Researcher: The target is a DUF6894 domain-containing protein from Aureimonas sp. Leaf454: MPRYFFHVVSTTGTVHDPEGSELADLDAALDEAIENARDAMSRSISRGHDVSRRDAIRICDEGGLVLRVVPYTDAILSDGD

The starting binder is a nanobody: QVKLEESGGGLVQAGRSLRLSCAASEHTSSLNGMGWFRQAPGKERESVAVIFSFEGLTSYADSVKGRFTISRDNAKKTLYLQMNSLKPEDTAVYYCAAVSSSNIREYSWGQGTQVTVSS

The two are predicted to dock like this:
Amino acid sequence: MPRYFFHVVSTTGTVHDPEGSELADLDAALDEAIENARDAMSRSISRGHDVSRRDAIRICDEGGLVLRVVPYTDAILSDGD
Amino acid sequence: QVKLEESGGGLVQAGRSLRLSCAASEHTSSLNGMGWFRQAPGKERESVAVIFSFEGLTSYADSVKGRFTISRDNAKKTLYLQMNSLKPEDTAVYYCAAVSSSNIREYSWGQGTQVTVSS
């Protein structure tokens, strides 16, 4: 299975995913990124903070190619399932 | 769905350059991202270069880094791929693709344009 990396980009920098995840395809990687963004925003709200509207998740392959970018705001607006 | 139409392909000698264009039915800045993909005979379609609206981020496959440049002109609703120092390995059908900001699971594809690089 391909390995995908989920790096969190914010105004203060990038938190790199050092291990990655083996997933069936890019659609599965997109699902995980959306869930991660939603979880992060949910945790911010639970701690009494507003959601971060400038953060995004970069989905990269093993060679470092950025396959998709999921801005946190798109995770809210893109819940088509 | 955004409609996409590629142009600029053709037959070219190795070491030369081509510029591909992709006309879009929407402003390119209103999309999550756009990209160029290619498919050589007997191979799977692969990503070549991508550009995202988020901070204008660009990314390239290793095989084209330093030779290809992706760019966009939002006023003309056009995505470009400048391909320099072409190699026979670059021979493929090149496709323009876009992802909607309103549904990031939704992909749109162009019809493809053939690029053939002779040695």

Where do they meet?

Modeller: Numbering each chain sequentially, the binder's CDR2 lies against the target's strands, around Arg58 and the stretch from Val66 to Pro71. CDR1 reaches target Val69 and Asp74, while CDR3 meets Arg68 and helical residues including Asp31 and Ile34. All structures and outcomes here are model predictions, untested by experiment. Each mutant is built on and compared with the reference, the best design so far.

Researcher: What does V50A/L57S/N103I do to binding?

Modeller: It is predicted to weaken binding greatly, and the mutant has no reliable placement on the target. In the reference, binder Leu57 rests on target Arg58 and Val66, Val50 grazes Val66, and Asn103 has no lasting contact. Shrinking two CDR2 side chains may remove useful packing, but the three swaps can't be separated.

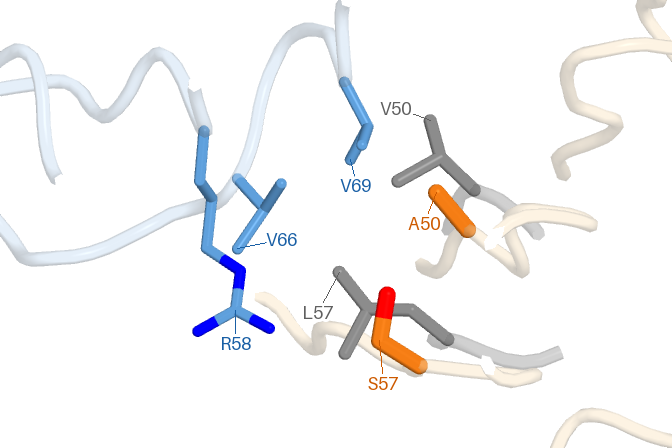
L57S and V50A near target Arg58, Val66 and Val69, with old side chains gray, new ones orange and target residues blue. Dashes in these pictures mark polar contacts in a single prediction; a bond that most other predictions lack is treated as absent in the text.

Researcher: Describe the change in predicted affinity from N32L/S59T/N103D.

Modeller: It falls sharply, again without a trustworthy complex. Binder Asn32 normally hydrogen-bonds to target Asp74 and the Val69 backbone, which a leucine side chain cannot do. Binder Ser59 bonds to the target's Val66 backbone, and threonine keeps the hydroxyl but adds bulk. Losing the asparagine is a plausible cause, though unproven.

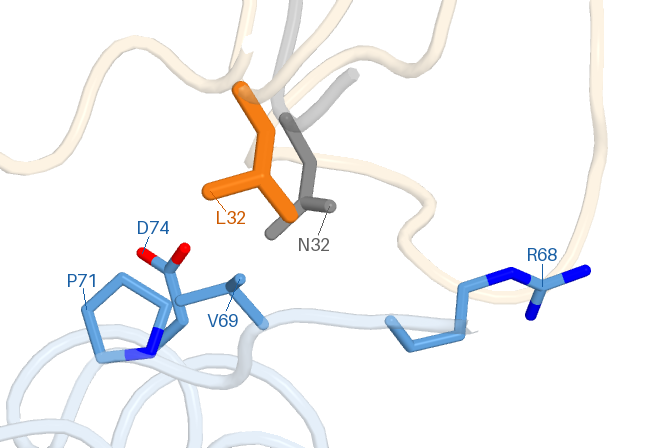
N32L beside target Arg68, Val69, Pro71 and Asp74.

Researcher: Does F52A/F54Y/R105I push affinity up or down?

Modeller: Far down, by prediction, with no dependable pose. Binder Phe52 covers target Val66 through Val69, Phe54 nestles among Val9, Ala56, Val69, Pro71 and their neighbours, and Arg105 forms a salt bridge with Asp31. The mutant deletes one ring, adds a hydroxyl to the other and removes the charge. Any of those could hurt.

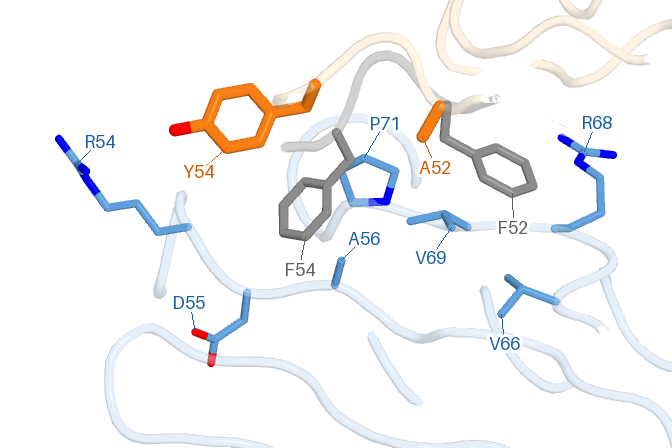
F52A and F54Y, overlaid on the reference pose, with target Ala56, Val66, Arg68, Val69 and Pro71.

Researcher: How does G33M affect binding?

Modeller: It strengthens predicted binding and becomes the reference. Binder Gly33 makes no consistent contact, whereas methionine lies against target Arg68, whose long side chain offers a surface for nonpolar packing. Two hydrogen bonds also appear, from binder Asn32 to target Arg68 and from binder Ser101 to target Asp74. The methionine probably fills a gap and helps settle the nearby loops.

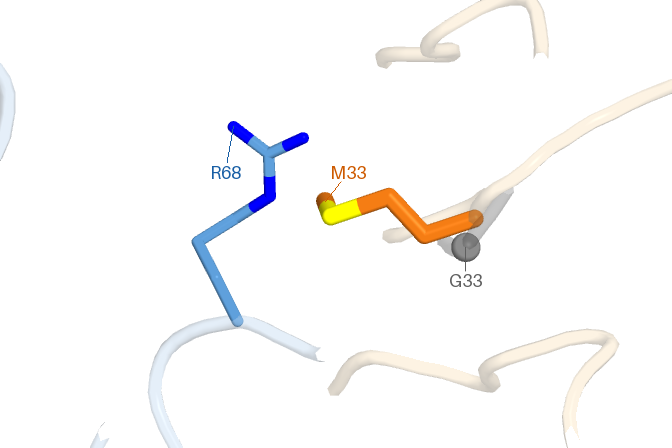
G33M next to target Arg68.

Researcher: What change in affinity comes with S102R?

Modeller: Predicted affinity holds about steady, so the reference keeps its serine. Old and new side chains alike only brush target Leu77. At this edge of the interface, the extra length and charge seem to find no partner.

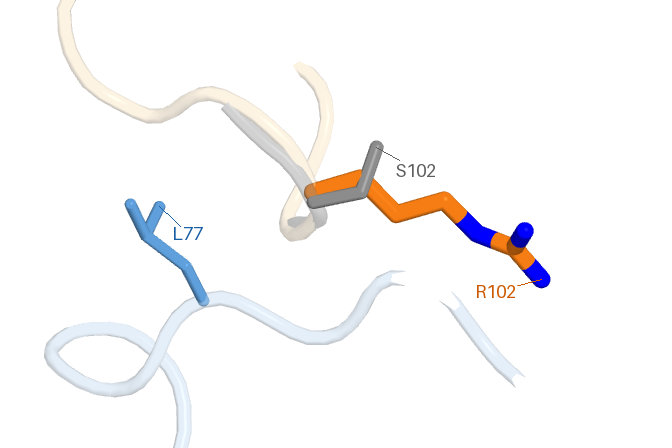
S102R near target Leu77.

Researcher: Your opinion on S59N: up or down?

Modeller: Down, in the model. Binder Ser59 both hydrogen-bonds to the target's Val66 backbone and fits against that residue. Asparagine keeps the bond but shifts its packing to target Leu65. The small serine apparently fits better, so preserving a hydrogen bond isn't enough.

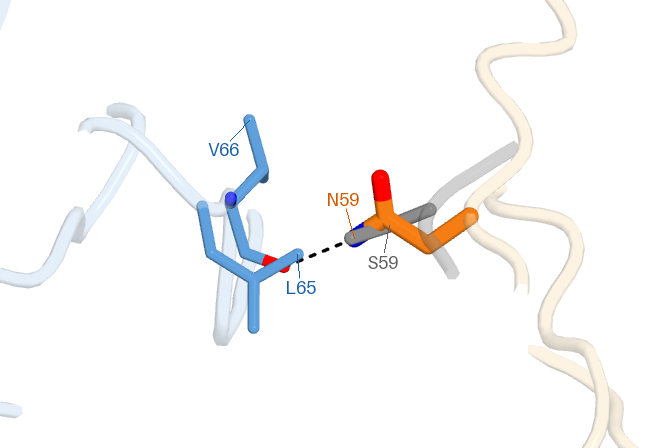
S59N with target Leu65 and Val66.

Researcher: What does F52M/S59E/R105V do to binding?

Modeller: Predicted binding is much weaker, and no convincing pose emerges. Methionine replaces the binder's flat ring over target Val66 through Val69. Glutamate can't ordinarily donate a hydrogen bond as serine can, and valine can't pair with target Asp31. With three contacts disturbed together, the blame stays shared.

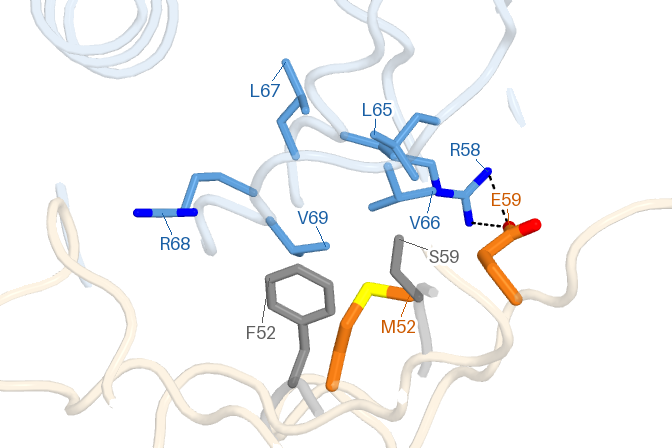
F52M and S59E along target Leu65 through Val69, with Arg58 also shown.

Researcher: Describe how affinity responds to L57W.

Modeller: Predicted affinity falls. In the current reference, binder Leu57 leans on target Val66. Tryptophan gives that up and reaches target Val9, Arg58 and Val69 instead. Touching more residues doesn't guarantee a better fit, and the bulky ring may sit awkwardly here, though the contacts alone don't explain the loss.

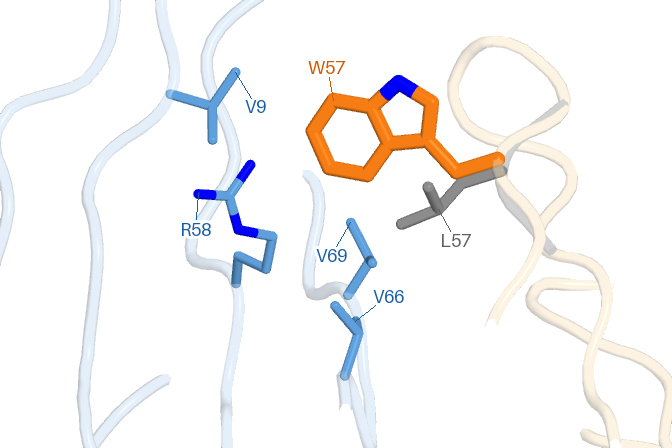
L57W among target Val9, Arg58, Val66 and Val69.

Researcher: Which way does L57I/S101K move affinity?

Modeller: Downward, as modelled. Isoleucine loses leucine's hold on target Val66 and only skims Arg58 and Val69. Lysine loses serine's hydrogen bond to target Asp74 and finds no stable replacement, despite its complementary charge. Binder Asn32 also lets go of target Arg68 and Asp74, and binder Ile104 leaves target Ile34. New contacts, including a salt bridge from binder Arg105 to target Asp27, apparently don't compensate.

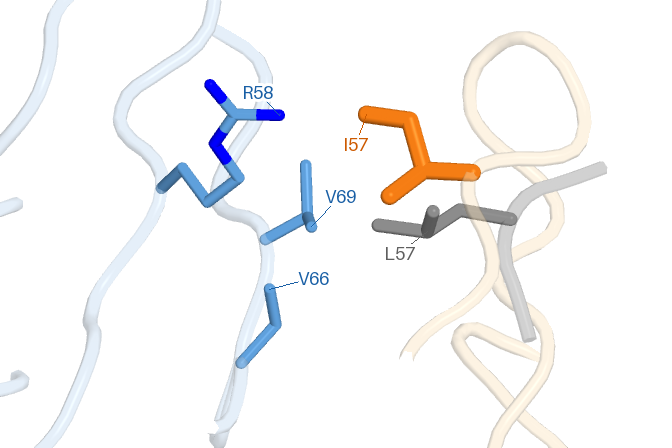
L57I near target Arg58, Val66 and Val69.

Researcher: What happens to binding with N32W/F52E/R105N?

Modeller: It is expected to weaken severely, and the binder's position becomes uncertain. Tryptophan is unlikely to reproduce binder Asn32's compact hydrogen bonding to target Arg68, Val69 and Asp74. Glutamate puts a charge where Phe52 covers largely nonpolar surface, and asparagine gives up the salt bridge to target Asp31. Each is a possible cause.

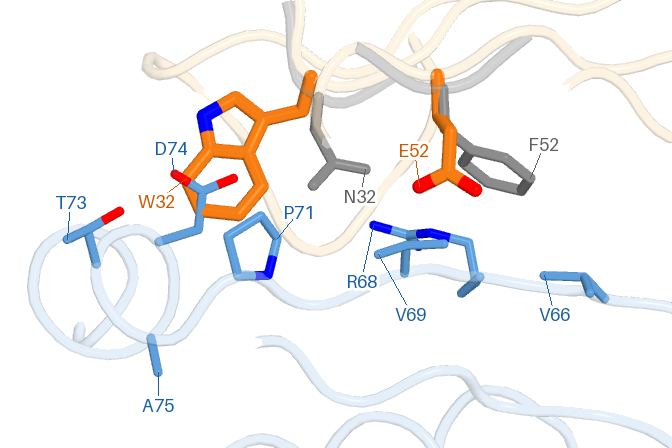
N32W and F52E, overlaid on the reference pose, with target Val66, Arg68, Val69, Pro71 and Asp74.

Researcher: Describe the affinity change for F52I/N103Q.

Modeller: Predicted affinity drops steeply. Of the target stretch under binder Phe52, isoleucine retains only Val69. Binder Phe54 also loses target Val9, and the hydrogen bonds gained with G33M disappear. Neither asparagine nor glutamine at binder position 103 holds a contact, so I suspect the missing ring, although this pair doesn't isolate it.

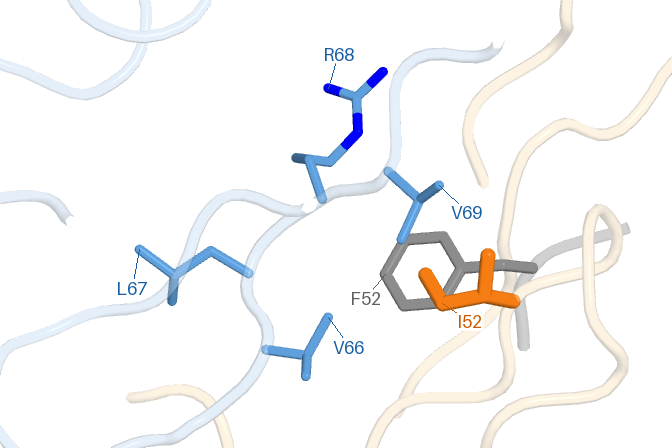
F52I against target Val66, Leu67, Arg68 and Val69.

Researcher: Would you say L57E/S101R sends affinity up or down?

Modeller: Up, according to the prediction, and both swaps enter the reference. Glutamate trades leucine's packing on target Val66 for a salt bridge with target Arg58. Arginine replaces serine's hydrogen bond to target Asp74 with a salt bridge, lies along Asp74 and Leu77, and hydrogen-bonds to Thr73. Charge alone seems insufficient, since lysine here made no lasting contact in its mutant. Arginine's broad, flat tip may suit the spot better. How the two swaps divide the gain is unknown.

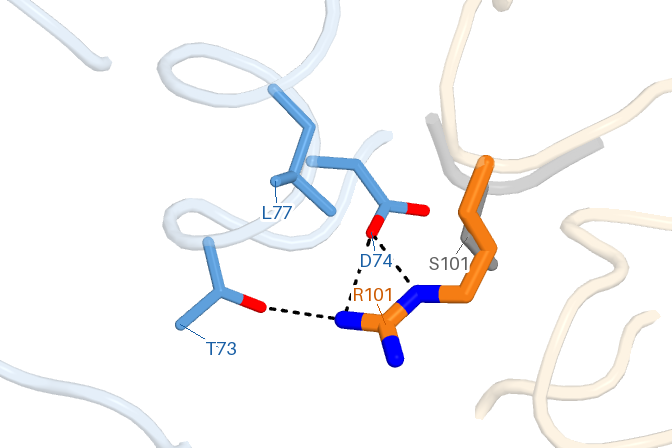
S101R with target Thr73, Asp74 and Leu77.

Researcher: What does V50L/G56D/S102R do to binding?

Modeller: It strengthens modelled binding, and all three swaps are carried forward. Leucine reaches target Leu67, where valine had no regular contact. Binder position 56 stays off the target, and position 102 still only grazes target Leu77 and Ser78. The added hydrophobic packing is the likeliest explanation, especially as S102R alone was neutral earlier, but V50L isn't tested by itself. The gain comes despite binder Arg105 now sitting near the like-charged target Arg38.

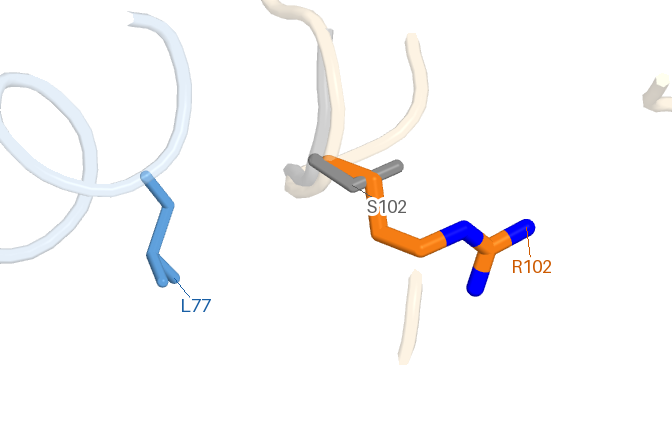
S102R beside target Leu77.

Researcher: Describe what V99L/Y107L does to affinity.

Modeller: Predicted affinity declines. Both leucines press on target Arg68, which binder Val99 already contacts and Tyr107 by now only brushes. Meanwhile Arg68 loses its hydrogen bonds with binder Asn32 and the Ile104 backbone. The leucines may crowd it out of position, at a cost that outweighs relieving the repulsion between binder Arg105 and target Arg38.

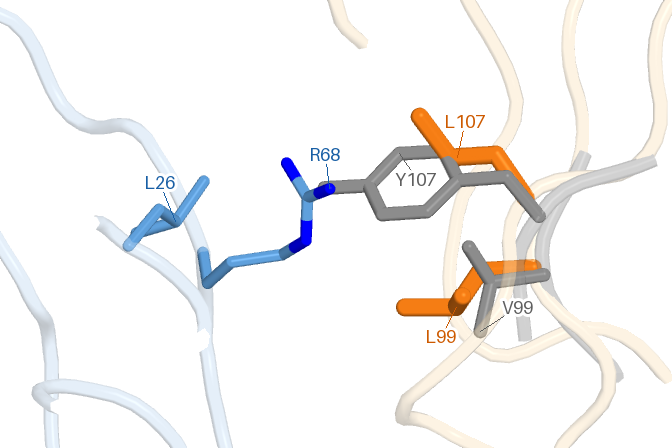
V99L and Y107L with target Leu26 and Arg68.

Researcher: And F52I by itself: up or down?

Modeller: A long way down, the model says. Isoleucine keeps target Val66 and Val69 but loses Leu67 and Arg68. The damage spreads: binder Leu50 leaves target Leu67, Phe54 leaves Val9, and Asn32 loses its bond to Arg68. A new salt bridge from binder Glu55 to target Arg58 doesn't rescue it. This single swap shows that being hydrophobic isn't sufficient here, and the broad ring probably also holds neighbouring contacts in place.

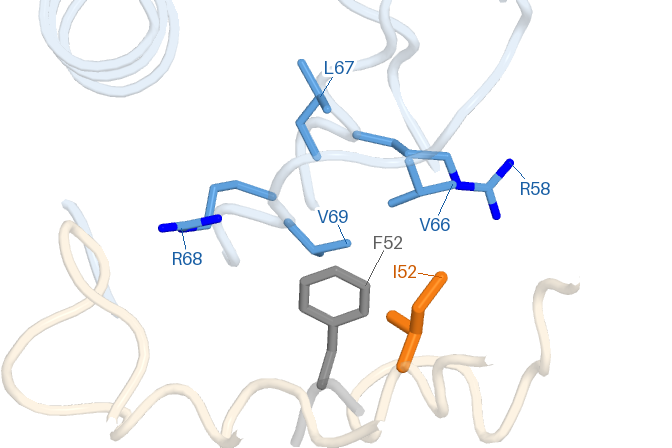
F52I with target Arg58 and Val66 through Val69.

Researcher: How does binding fare with N32R/F54H/R105K?

Modeller: It is predicted to be far weaker. Arginine at binder position 32 gains a salt bridge to target Asp74 but abandons the bonds to Arg68 and the Val69 backbone. Binder Arg101 loses its own bridge to Asp74, suggesting competition. The smaller, more polar histidine keeps only target Ala56 and Val69 from Phe54's pocket. Lysine still pairs with target Asp31 but loses arginine's packing on Leu30 and Ile34. No one swap can be singled out.

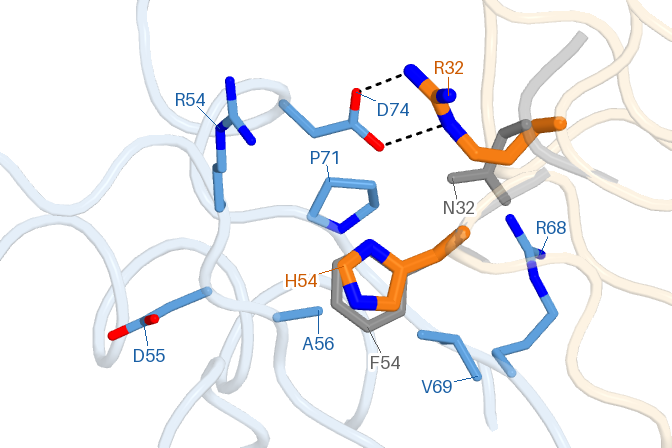
N32R and F54H with target Ala56, Arg68, Val69, Pro71 and Asp74.

Researcher: Which design is best overall?

Modeller: The one carrying G33M/V50L/G56D/L57E/S101R/S102R, which is predicted to bind far better than the start, with a confidently modelled interface. Its sequence is: QVKLEESGGGLVQAGRSLRLSCAASEHTSSLNMMGWFRQAPGKERESVALIFSFEDETSYADSVKGRFTISRDNAKKTLYLQMNSLKPEDTAVYYCAAVSRRNIREYSWGQGTQVTVSS

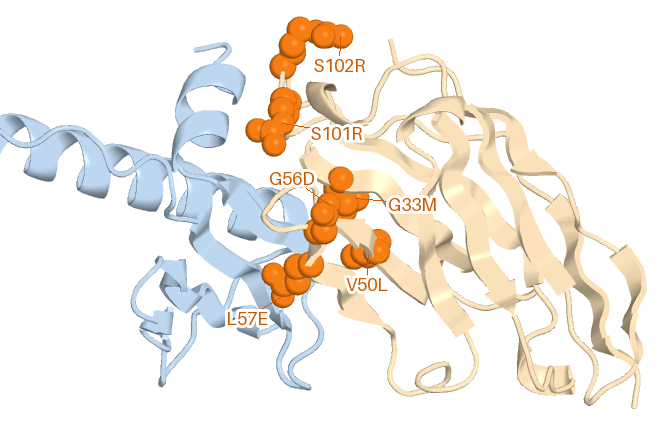
The whole final complex, with the target pale blue, the binder pale orange and side chains that differ from the start as orange spheres.

Researcher: So what does this target want from a binder?

Modeller: The predictions favor an aromatic core on the target's strands, with binder Phe52 across Val66 through Val69 and Phe54 beside Ala56 and Pro71. The evidence is firmest for Phe52, since Phe54 only changes alongside other swaps. Around that core they favor binder Met33, Leu50 reaching target Leu67, and Ile104 against target Ile34 and Val70.

They also favor compact polar side chains, Asn32 and Ser59, bonding to the target's backbone, and well-placed opposite charges: binder Glu57 with target Arg58, Arg101 with Asp74, and Arg105 with Asp31. Binder positions 56 and 102 show little direct role.

They argue against replacing the Phe52 ring, enlarging Ser59 or putting tryptophan at binder position 57. Also avoid adding packing or charge that disrupts the bonds already made with target Arg68 and Asp74.